Substitutions in a minibinder against a bacterial methionine sulfoxide reductase

The surface that this binder covered on its target, a bacterial peptide-methionine (R)-S-oxide reductase, consisted mostly of loops, with a few strand residues alongside. It mixed exposed aromatic side chains with charged ones. The binder was a helical protein of 93 residues.

Target sequence: MVFLLMILLSLSTAQQNQTERAFSGAYLYETSHGTYLCAQCKNELFLSEDKYDSGSGWPSFRKPINPKSVYYLEDNNLPFKRYEVLCRKCDSHLGHVFNDGPPPKGLRYSVHSITLLLQN

Starting binder: QKKLLSKEEIIKLKEEYLELVEENSKHLSPEIRERHKEYLEAVFDFILEKGDLKEDVEINEDLINDIAEYFGDFKISKSDLFDLLVDSIQSAQ

Folding the sequences together gives this model.
């Protein structure tokens, strides 16, 4: 009974379409090597080698595994212009890309842990 | 959903974030954990020094701009600040 309830609560939290709280995501402090897949469709999105600590409170990557693994939309829903990053295969919202990343590209892909599945 | 927070609510939010960093970074070097705590303390302490002790603090674009200007561009994006302060309130409550 309690075990089933805990499973149902976990599934409900994982399927909610809301921003995960800063510094709380399962992959923020993840250091294992592997490939980060789209949690919804398993499309390959990011490599652990491209993950870095941006200090922002969300998982950050300097580039996708393949330029065609993601696509972008202008996001004007906030008072700050942002570019949304989406899974090319299933259109899932992953997060946003910023220009404050490390060299050589200067890009930061800020992605919610809940949208990712680490495959080791 | 309220965009106004009392000074007490801001202190509580700060402490919750510091606890998250401590709990979730146990396996990492202390340097990373301390850097994340310093970021959080700097942002929240700046907010707590603003305004009258008796007045709620409004989380709005002007506050976000003030924080970003005070700390410059190299550590804090306005978008991250908004998500830290506003979306946390919406999600956690």
């Amino acid at each position: 009974m309690v075990f089933l309830l805990m499973i149902l609560l976990s599934l409900s939290t994982a399927q909610q379409n809301q921003t995960e709280r800063a510094f709380s995501g399962a992959y923020l402090y993840e250091t294992s090597h592997g490939t980060y897949l789209c949690a919804q469709c398993k499309n390959e999105l990011f490599l652990s080698e491209d993950k870095y600590d941006s200090g922002s409170g969300w998982p950050s990557f300097r580039k996708p595994i393949n330029p065609k693994s993601v696509y972008y939309l202008e996001d004007n829903n906030l008072p700050f212009k942002r570019y949304e990053v989406l899974c090319r295969k299933c259109d899932s919202h992953l997060g946003h890309v910023f220009n404050d990343g490390p060299p050589p590209k200067g890009l930061r892909y800020s992605v919610h842990s809940i949208t990712l599945l680490l495959q080791n | 959903q309220k965009k106004l927070l009392s000074k007490e609510e801001i202190i509580k939010l700060k402490e919750e974030y510091l606890e998250l960093v401590e709990e979730n970074s146990k396996h990492l070097s202390p340097e990373i954990r301390e850097r994340h705590k310093e970021y959080l303390e700097a942002v929240f302490d700046f907010i707590l020094e603003k305004g009258d002790l008796k007045e709620d603090v409004e989380i709005n674009e002007d506050l976000i701009n003030d924080i970003a200007e005070y700390f410059g561009d190299f550590k804090i994006s306005k978008s991250d600040l908004f998500d830290l302060l506003v979306d946390s309130i919406q999600s956690a409550q």

In the starting model, binder helices 1 and 2 gathered around target F23 and Y29, with salt bridges from binder E16 to target R21 and from binder R35 to target D53. Helix 4 lay against target W58, L78, F80 and F98 and formed salt bridges with target R82 and R108, while binder E61 in helix 3 met target P79.

All structures and binding outcomes here are computed predictions, and none has experimental support. Each mutant was compared with the current lead, the best design up to that point.

The first substitution, S77N, was predicted to be advantageous. In the loop before binder helix 4, serine had only grazed target D100 and R108. Asparagine rested against target F98 and hydrogen-bonded to D100, so its longer amide side chain probably bridged a gap that serine could not. Binder L84 also gained contact with target F23, although binder D80 now lay near the like-charged target D100. This mutant became the current lead.

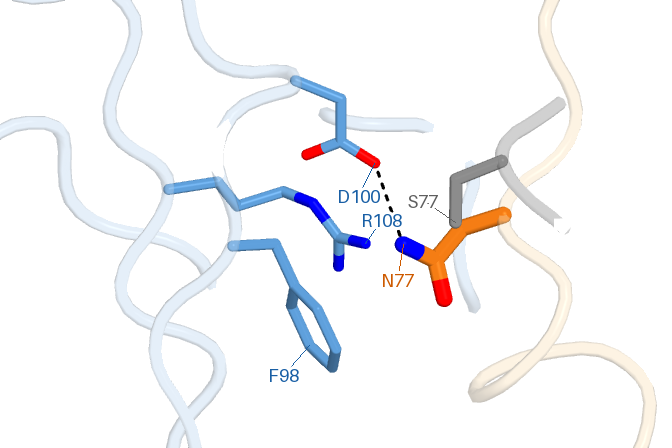
S77N near target F98, D100 and R108, with the old side chain in gray, the new one in orange and target residues in blue. These views use one predicted model apiece and draw its polar contacts as dashes; only those that persist from model to model count as bonds in the text.

L13I/E61Q was predicted to be tolerated, with no gain. Position 13 in helix 1 only brushed target R21 with either side chain, and glutamine at 61 lay against target P79 and F80 as glutamate had. The negative charge at 61 therefore seemed dispensable, as did the contact between binder L84 and target F23, which disappeared. Like every mutant that merely matched the current lead, this one was set aside.

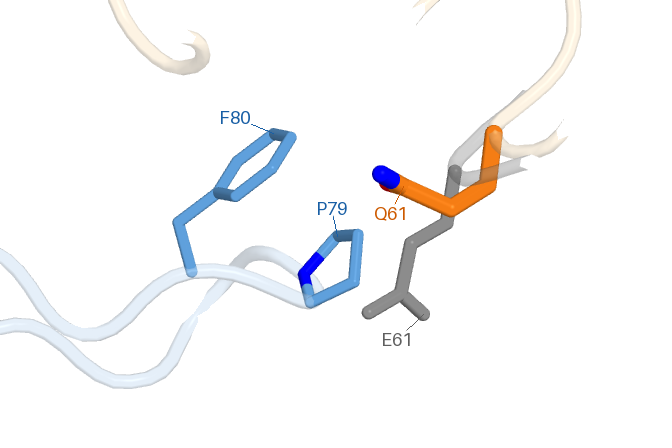
E61Q beside target P79 and F80.

For L13S/Y17N, expected binding was about unchanged. Serine at 13 lost the faint contact with target R21. The Y17 ring had covered target R21, A22 and F23, whereas asparagine scarcely reached R21 and A22, and binder L84 again left F23. The contacts do not explain why losing the ring cost so little.

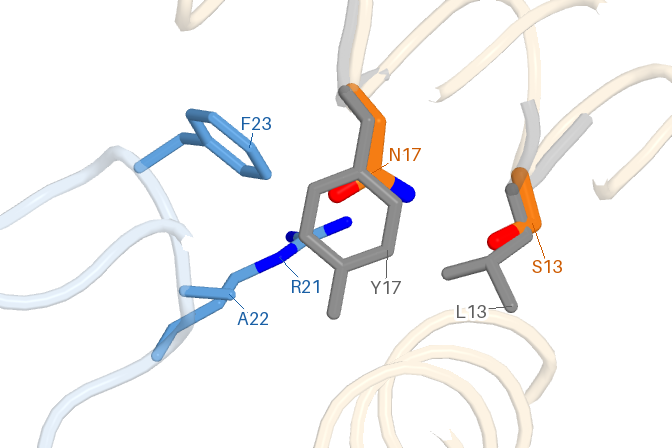
Y17N and L13S with target R21, A22 and F23.

E61L was predicted to be severely damaging. Glutamate had rested against target P79 and F80, but the leucine mutant could not be placed reliably on the target. Leucine might seem a natural partner for proline and phenylalanine. Since glutamine had been accepted, however, the position may need a polar tip or an unbranched stem.

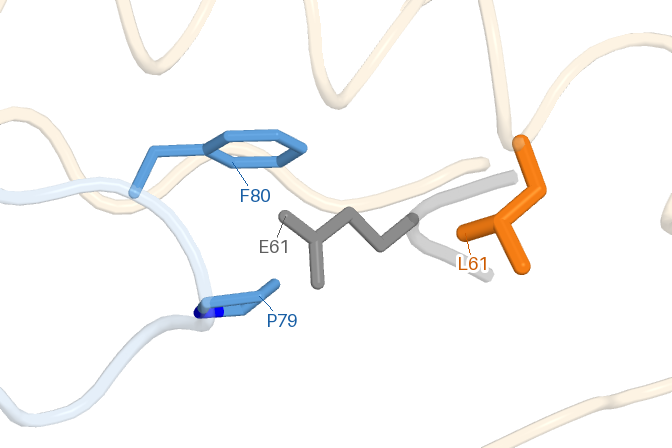
E61L near target P79 and F80, with the mutant overlaid on the earlier design's pose.

The pair L63F/D87L was predicted to be tolerated. Position 63 in helix 3 made no lasting contact with the target in either form. In helix 4, leucine replaced the hydrogen bond from D87 to target T19 with a nonpolar contact, and binder Y17 lost touch with target R21. That hydrogen bond apparently added little, perhaps because water can satisfy polar groups at an interface edge just as well.

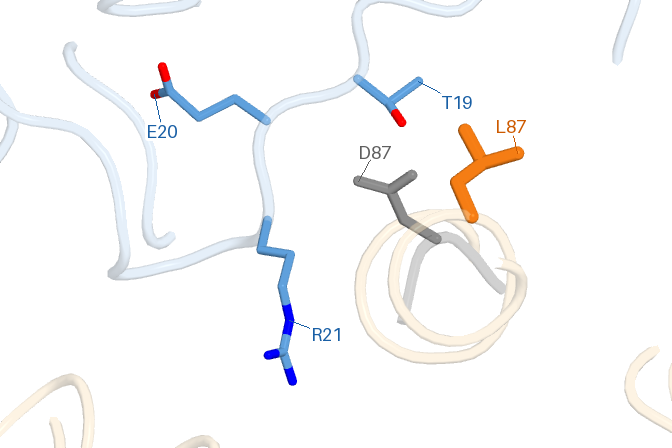
D87L with target T19, E20 and R21.

Q90L left the binding prediction much as it was. Neither glutamine nor leucine at this position, late in helix 4, engaged the target, so the added hydrophobicity had no evident partner.

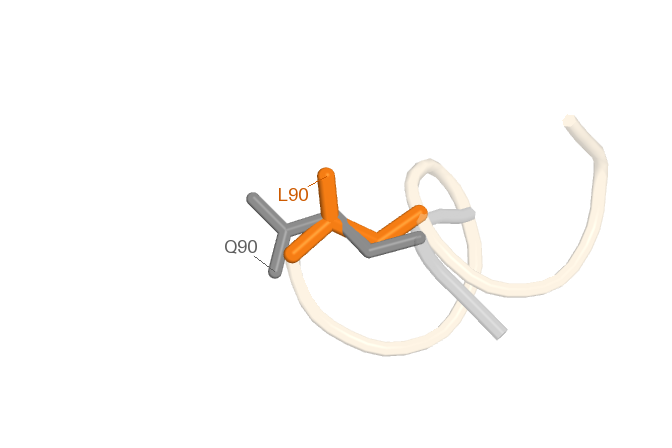
Q90L, with the old binder overlaid on the new pose and no target residue near enough to show.

I32V/D80G was expected to be a weaker binder. Valine in helix 2 settled against target Y29, which isoleucine had only skimmed. Glycine, however, gave up the contact of D80 with target W58 and its salt bridge to target R108. Binder S79 also lost its hydrogen bond to target R82, and binder Y39 left target F23. New contacts from binder N77 and D87 did not compensate, nor did removing the charge near target D100. D80G was the likelier cause, since glycine also destabilizes helices, but it was not tested alone.

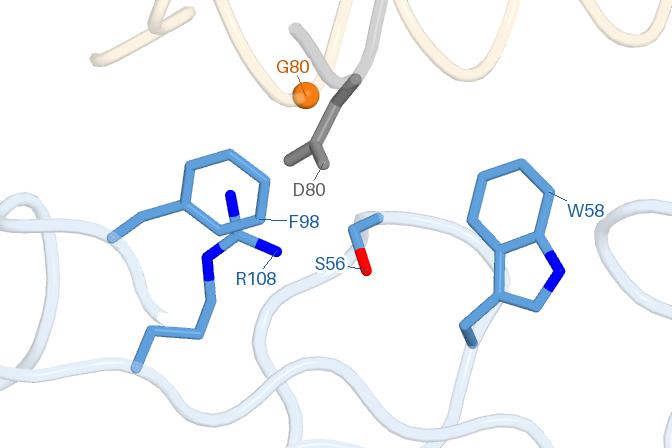
D80G with target S56, W58, F98 and R108.

K2E was predicted to be neutral. It reversed a charge in the binder's N-terminal loop, where neither side chain had a regular partner on the target.

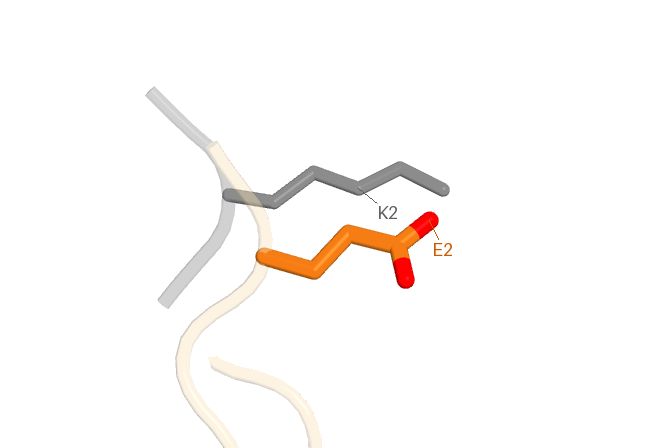
K2E, with no target residue near enough to show.

The prediction for H36P/Q90D was that it would be damaging. H36 in helix 2 had nestled among target F23, Y29 and D53 and hydrogen-bonded to the last two, while proline kept only the F23 contact. Binder R35 lost its salt bridge to target D53, and binder H27 let go of target Y29, though binder I32 moved against that ring. Position 90 stayed clear of the target, which points to H36P as the probable cause. Proline lacks histidine's hydrogen-bonding groups and may also have distorted the helix.

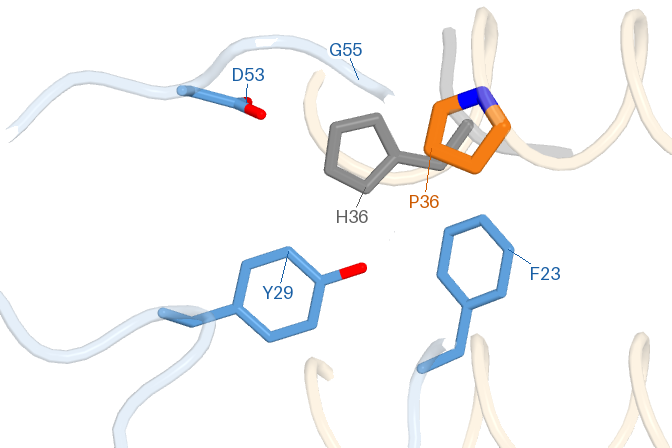
H36P with target F23, Y29, D53 and G55.

F82Q/Q93R was expected to be a much weaker binder. The ring of binder F82, in helix 4, had lain across target L78, P79 and F80. Glutamine still reached L78 and F80, even hydrogen-bonding to the F80 backbone, but lost P79. Binder D80 came away from target W58, and binder S79 and L84 also lost contacts, while N77, D87 and S91 gained some. With terminal residue 93 free of the target in both forms, the likely lesson is that a new hydrogen bond could not replace an aromatic ring on this hydrophobic patch.

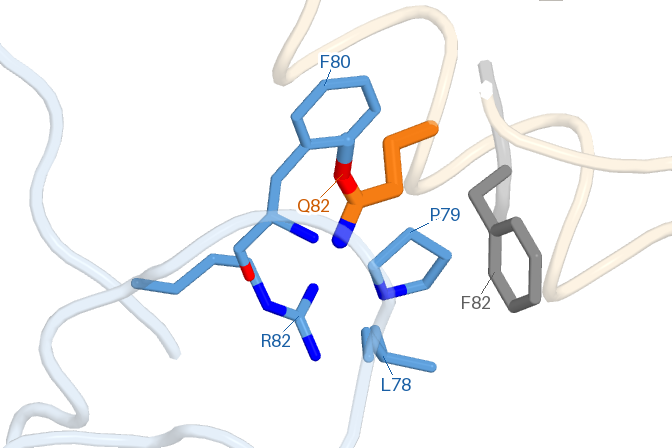
F82Q with target L78, P79, F80 and R82.

S91A was predicted to be tolerated. Serine at the end of helix 4 had no persistent contact with the target, and removing its hydroxyl created none.

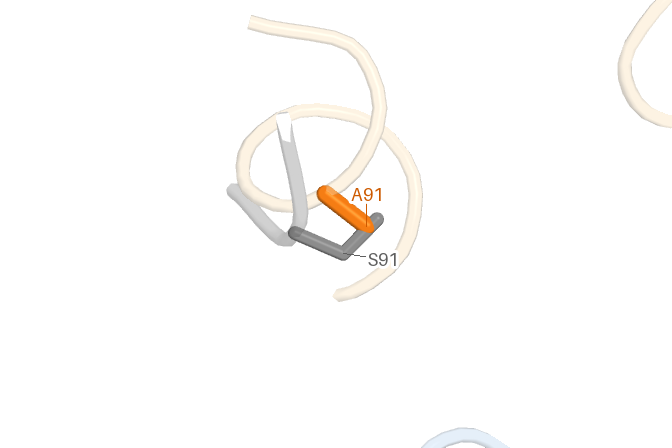
S91A, with no target residue near enough to show.

Combining N77D/L84K was predicted to be highly damaging. N77 had touched target F98 and hydrogen-bonded to target D100, and L84 had met target F23, but the mutant had no dependable binding arrangement. Aspartate would bring a negative charge up to D100 and remove the amide donor, while lysine would put a charge in a hydrophobic position. Either or both could have been responsible.

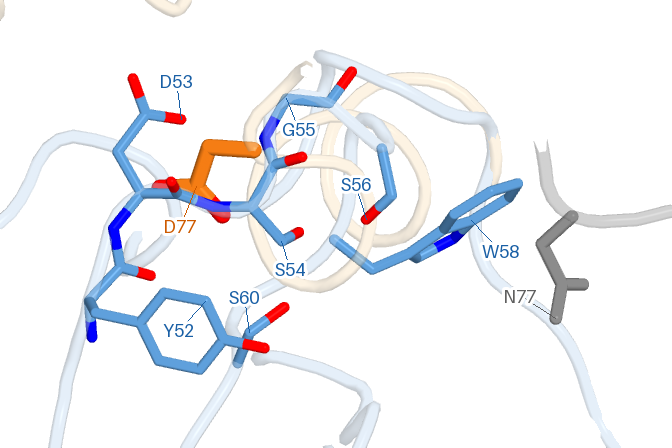
N77D with target residues including D53, S56 and W58, the mutant overlaid on the earlier design's pose.

L28A/A68V was expected to be a stronger binder. Alanine, in the loop between helices 1 and 2, kept the contact that leucine had made with target Y29. Binder I32 now leaned on that ring too, while binder H27 lost its contact and backbone hydrogen bond with Y29. Position 68 in helix 3 remained off the interface. The smaller residue at 28 may have let helix 2 sit closer, or valine may have steadied the fold, but neither was tested separately. Both were carried forward with S77N in the new current lead.

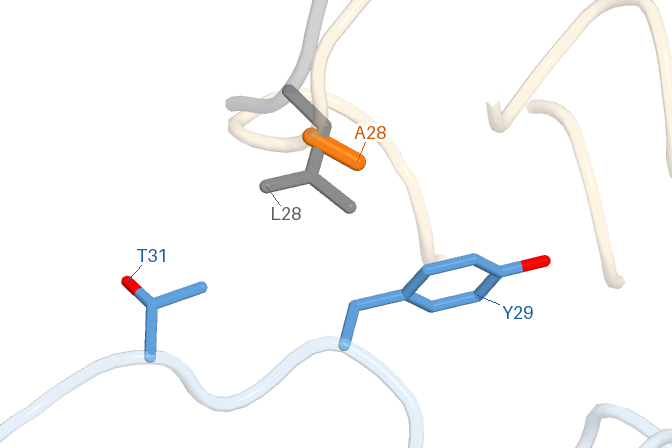
L28A with target Y29 and T31.

L4I/Q90L brought no real change in expected binding. Position 4 in the N-terminal loop and position 90 both lacked consistent target contacts, before and after substitution.

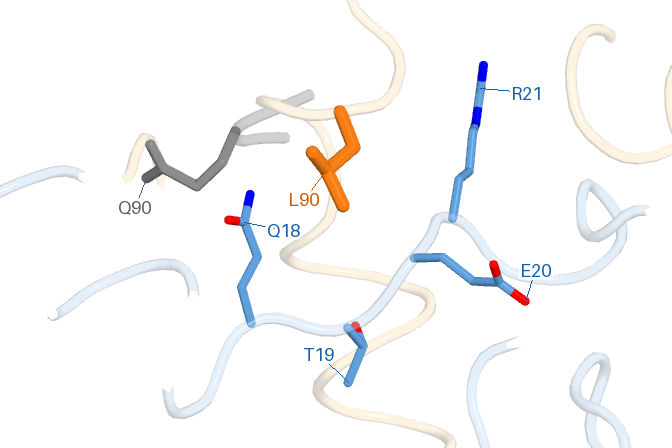
Q90L with target Q18, T19, E20 and R21, the old binder overlaid on the new pose.

On its own, S25G was predicted to be tolerated. Serine at the end of helix 1 had pressed against target Y29, and glycine only just reached it. The other binder residues around that ring presumably sufficed.

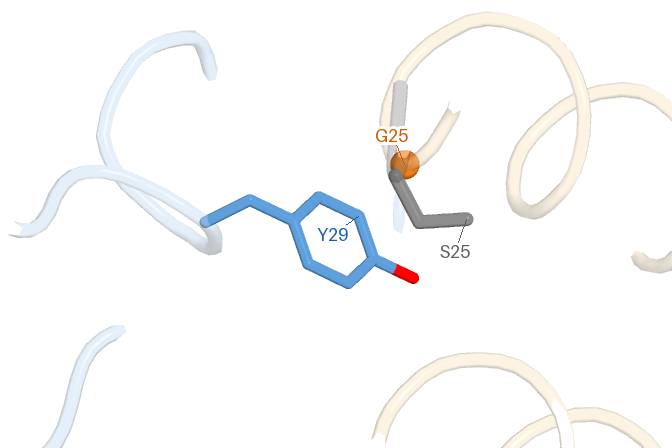
S25G beside target Y29.

L4I/S25G was expected to be a far weaker binder. L4 had been off the interface and S25 against target Y29, but this mutant yielded no trustworthy model of the complex. Each substitution had been accepted in another mutant, and the contacts offer no explanation. Two small costs to the fold may have added up, or the prediction itself may have been unstable.

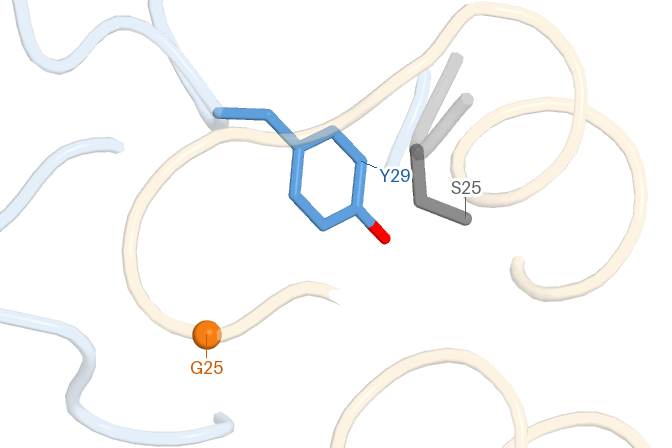
S25G beside target Y29, with the mutant overlaid on the earlier design's pose.

K2E, now made in the current lead carrying L28A/A68V, was again predicted to be neutral. As before, neither lysine nor glutamate engaged the target.

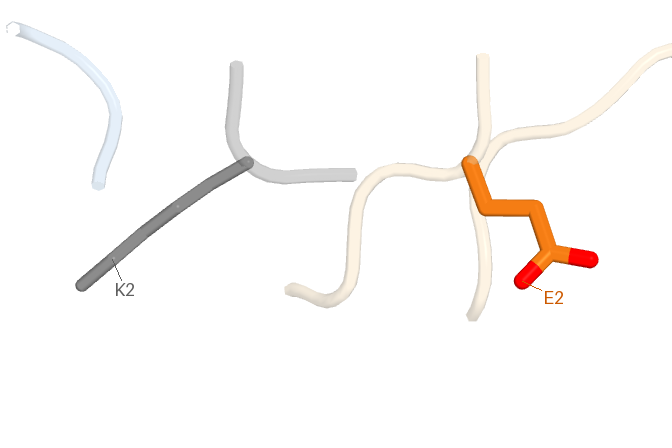
K2E, with the old binder overlaid on the new pose and no target residue near enough to show.

E61L/Q90L was predicted to be severely damaging. The binder moved to a different position, in which residue 61 left target P79 and only grazed target R21. Binder N77 lost target F98 and D100, and binder K78 lost target F80. Instead, binder N65 met target A22 and W58, and binder D66 met target L78. Q90L made no contact and had been harmless before, so the result agreed with the earlier effect of E61L alone.

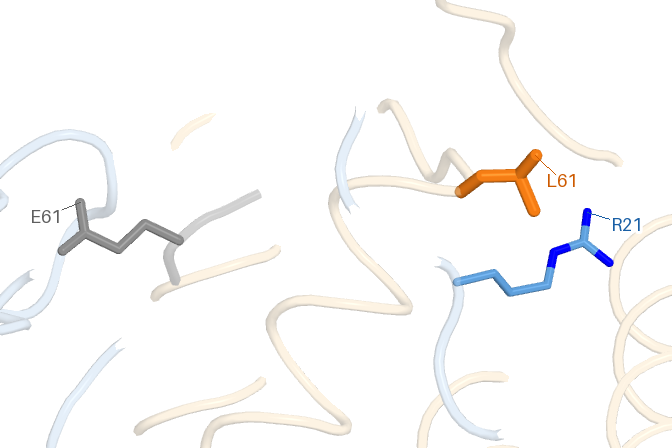
E61L with target R21, the old binder overlaid on the new pose.

D87A was predicted to be tolerated. Aspartate had rested against target T19, and alanine no longer held that contact. Together with the earlier leucine at 87, this suggested that the position contributed little.

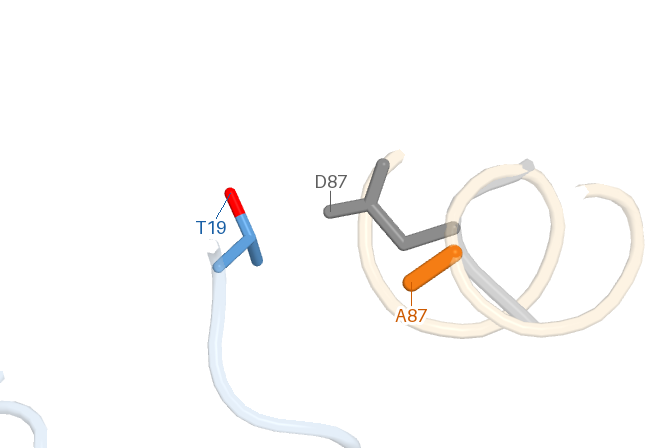
D87A beside target T19.

The best design overall carried L28A/A68V/S77N. It was expected to be a stronger binder than the starting design, and its interface was modelled with confidence.

Final binder: QKKLLSKEEIIKLKEEYLELVEENSKHASPEIRERHKEYLEAVFDFILEKGDLKEDVEINEDLINDIVEYFGDFKINKSDLFDLLVDSIQSAQ

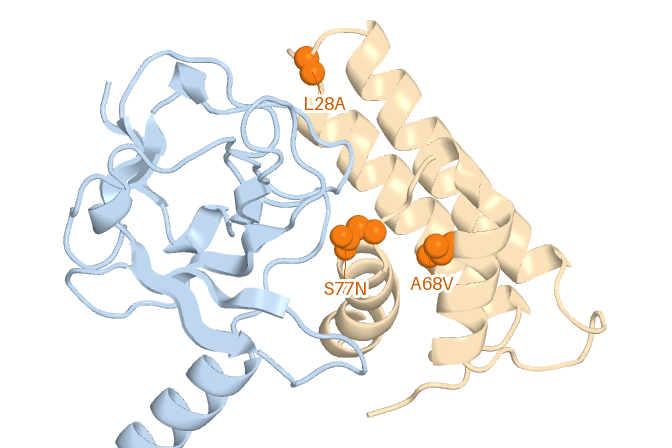
The final complex, with the target in pale blue, the binder in pale orange and the side chains that differ from the start as orange spheres.

For this target, the predictions favor a binder that holds both the F23 and Y29 region and the surface running from W58 to F80 and F98. At the first, they favor histidine at binder 36, hydrogen-bonded to target Y29 and D53, with R35 pairing with D53. Alanine at 28 was favored in combination with valine at 68. At the second, they favor an aromatic ring at binder 82 over target L78, P79 and F80, aspartate at 80 facing target R108, and asparagine at 77 reaching target F98 and D100. Binder 61 appears to need a long polar side chain, either glutamate or glutamine.

The predictions argue against leucine at binder 61 and against pairing L4I with S25G. Less certainly, because each came with a second substitution, they disfavor proline at 36, glycine at 80, glutamine at 82, and aspartate at 77 together with lysine at 84. Binder positions 2, 13, 17, 63, 87, 90 and 91 accepted change but offered no predicted gain.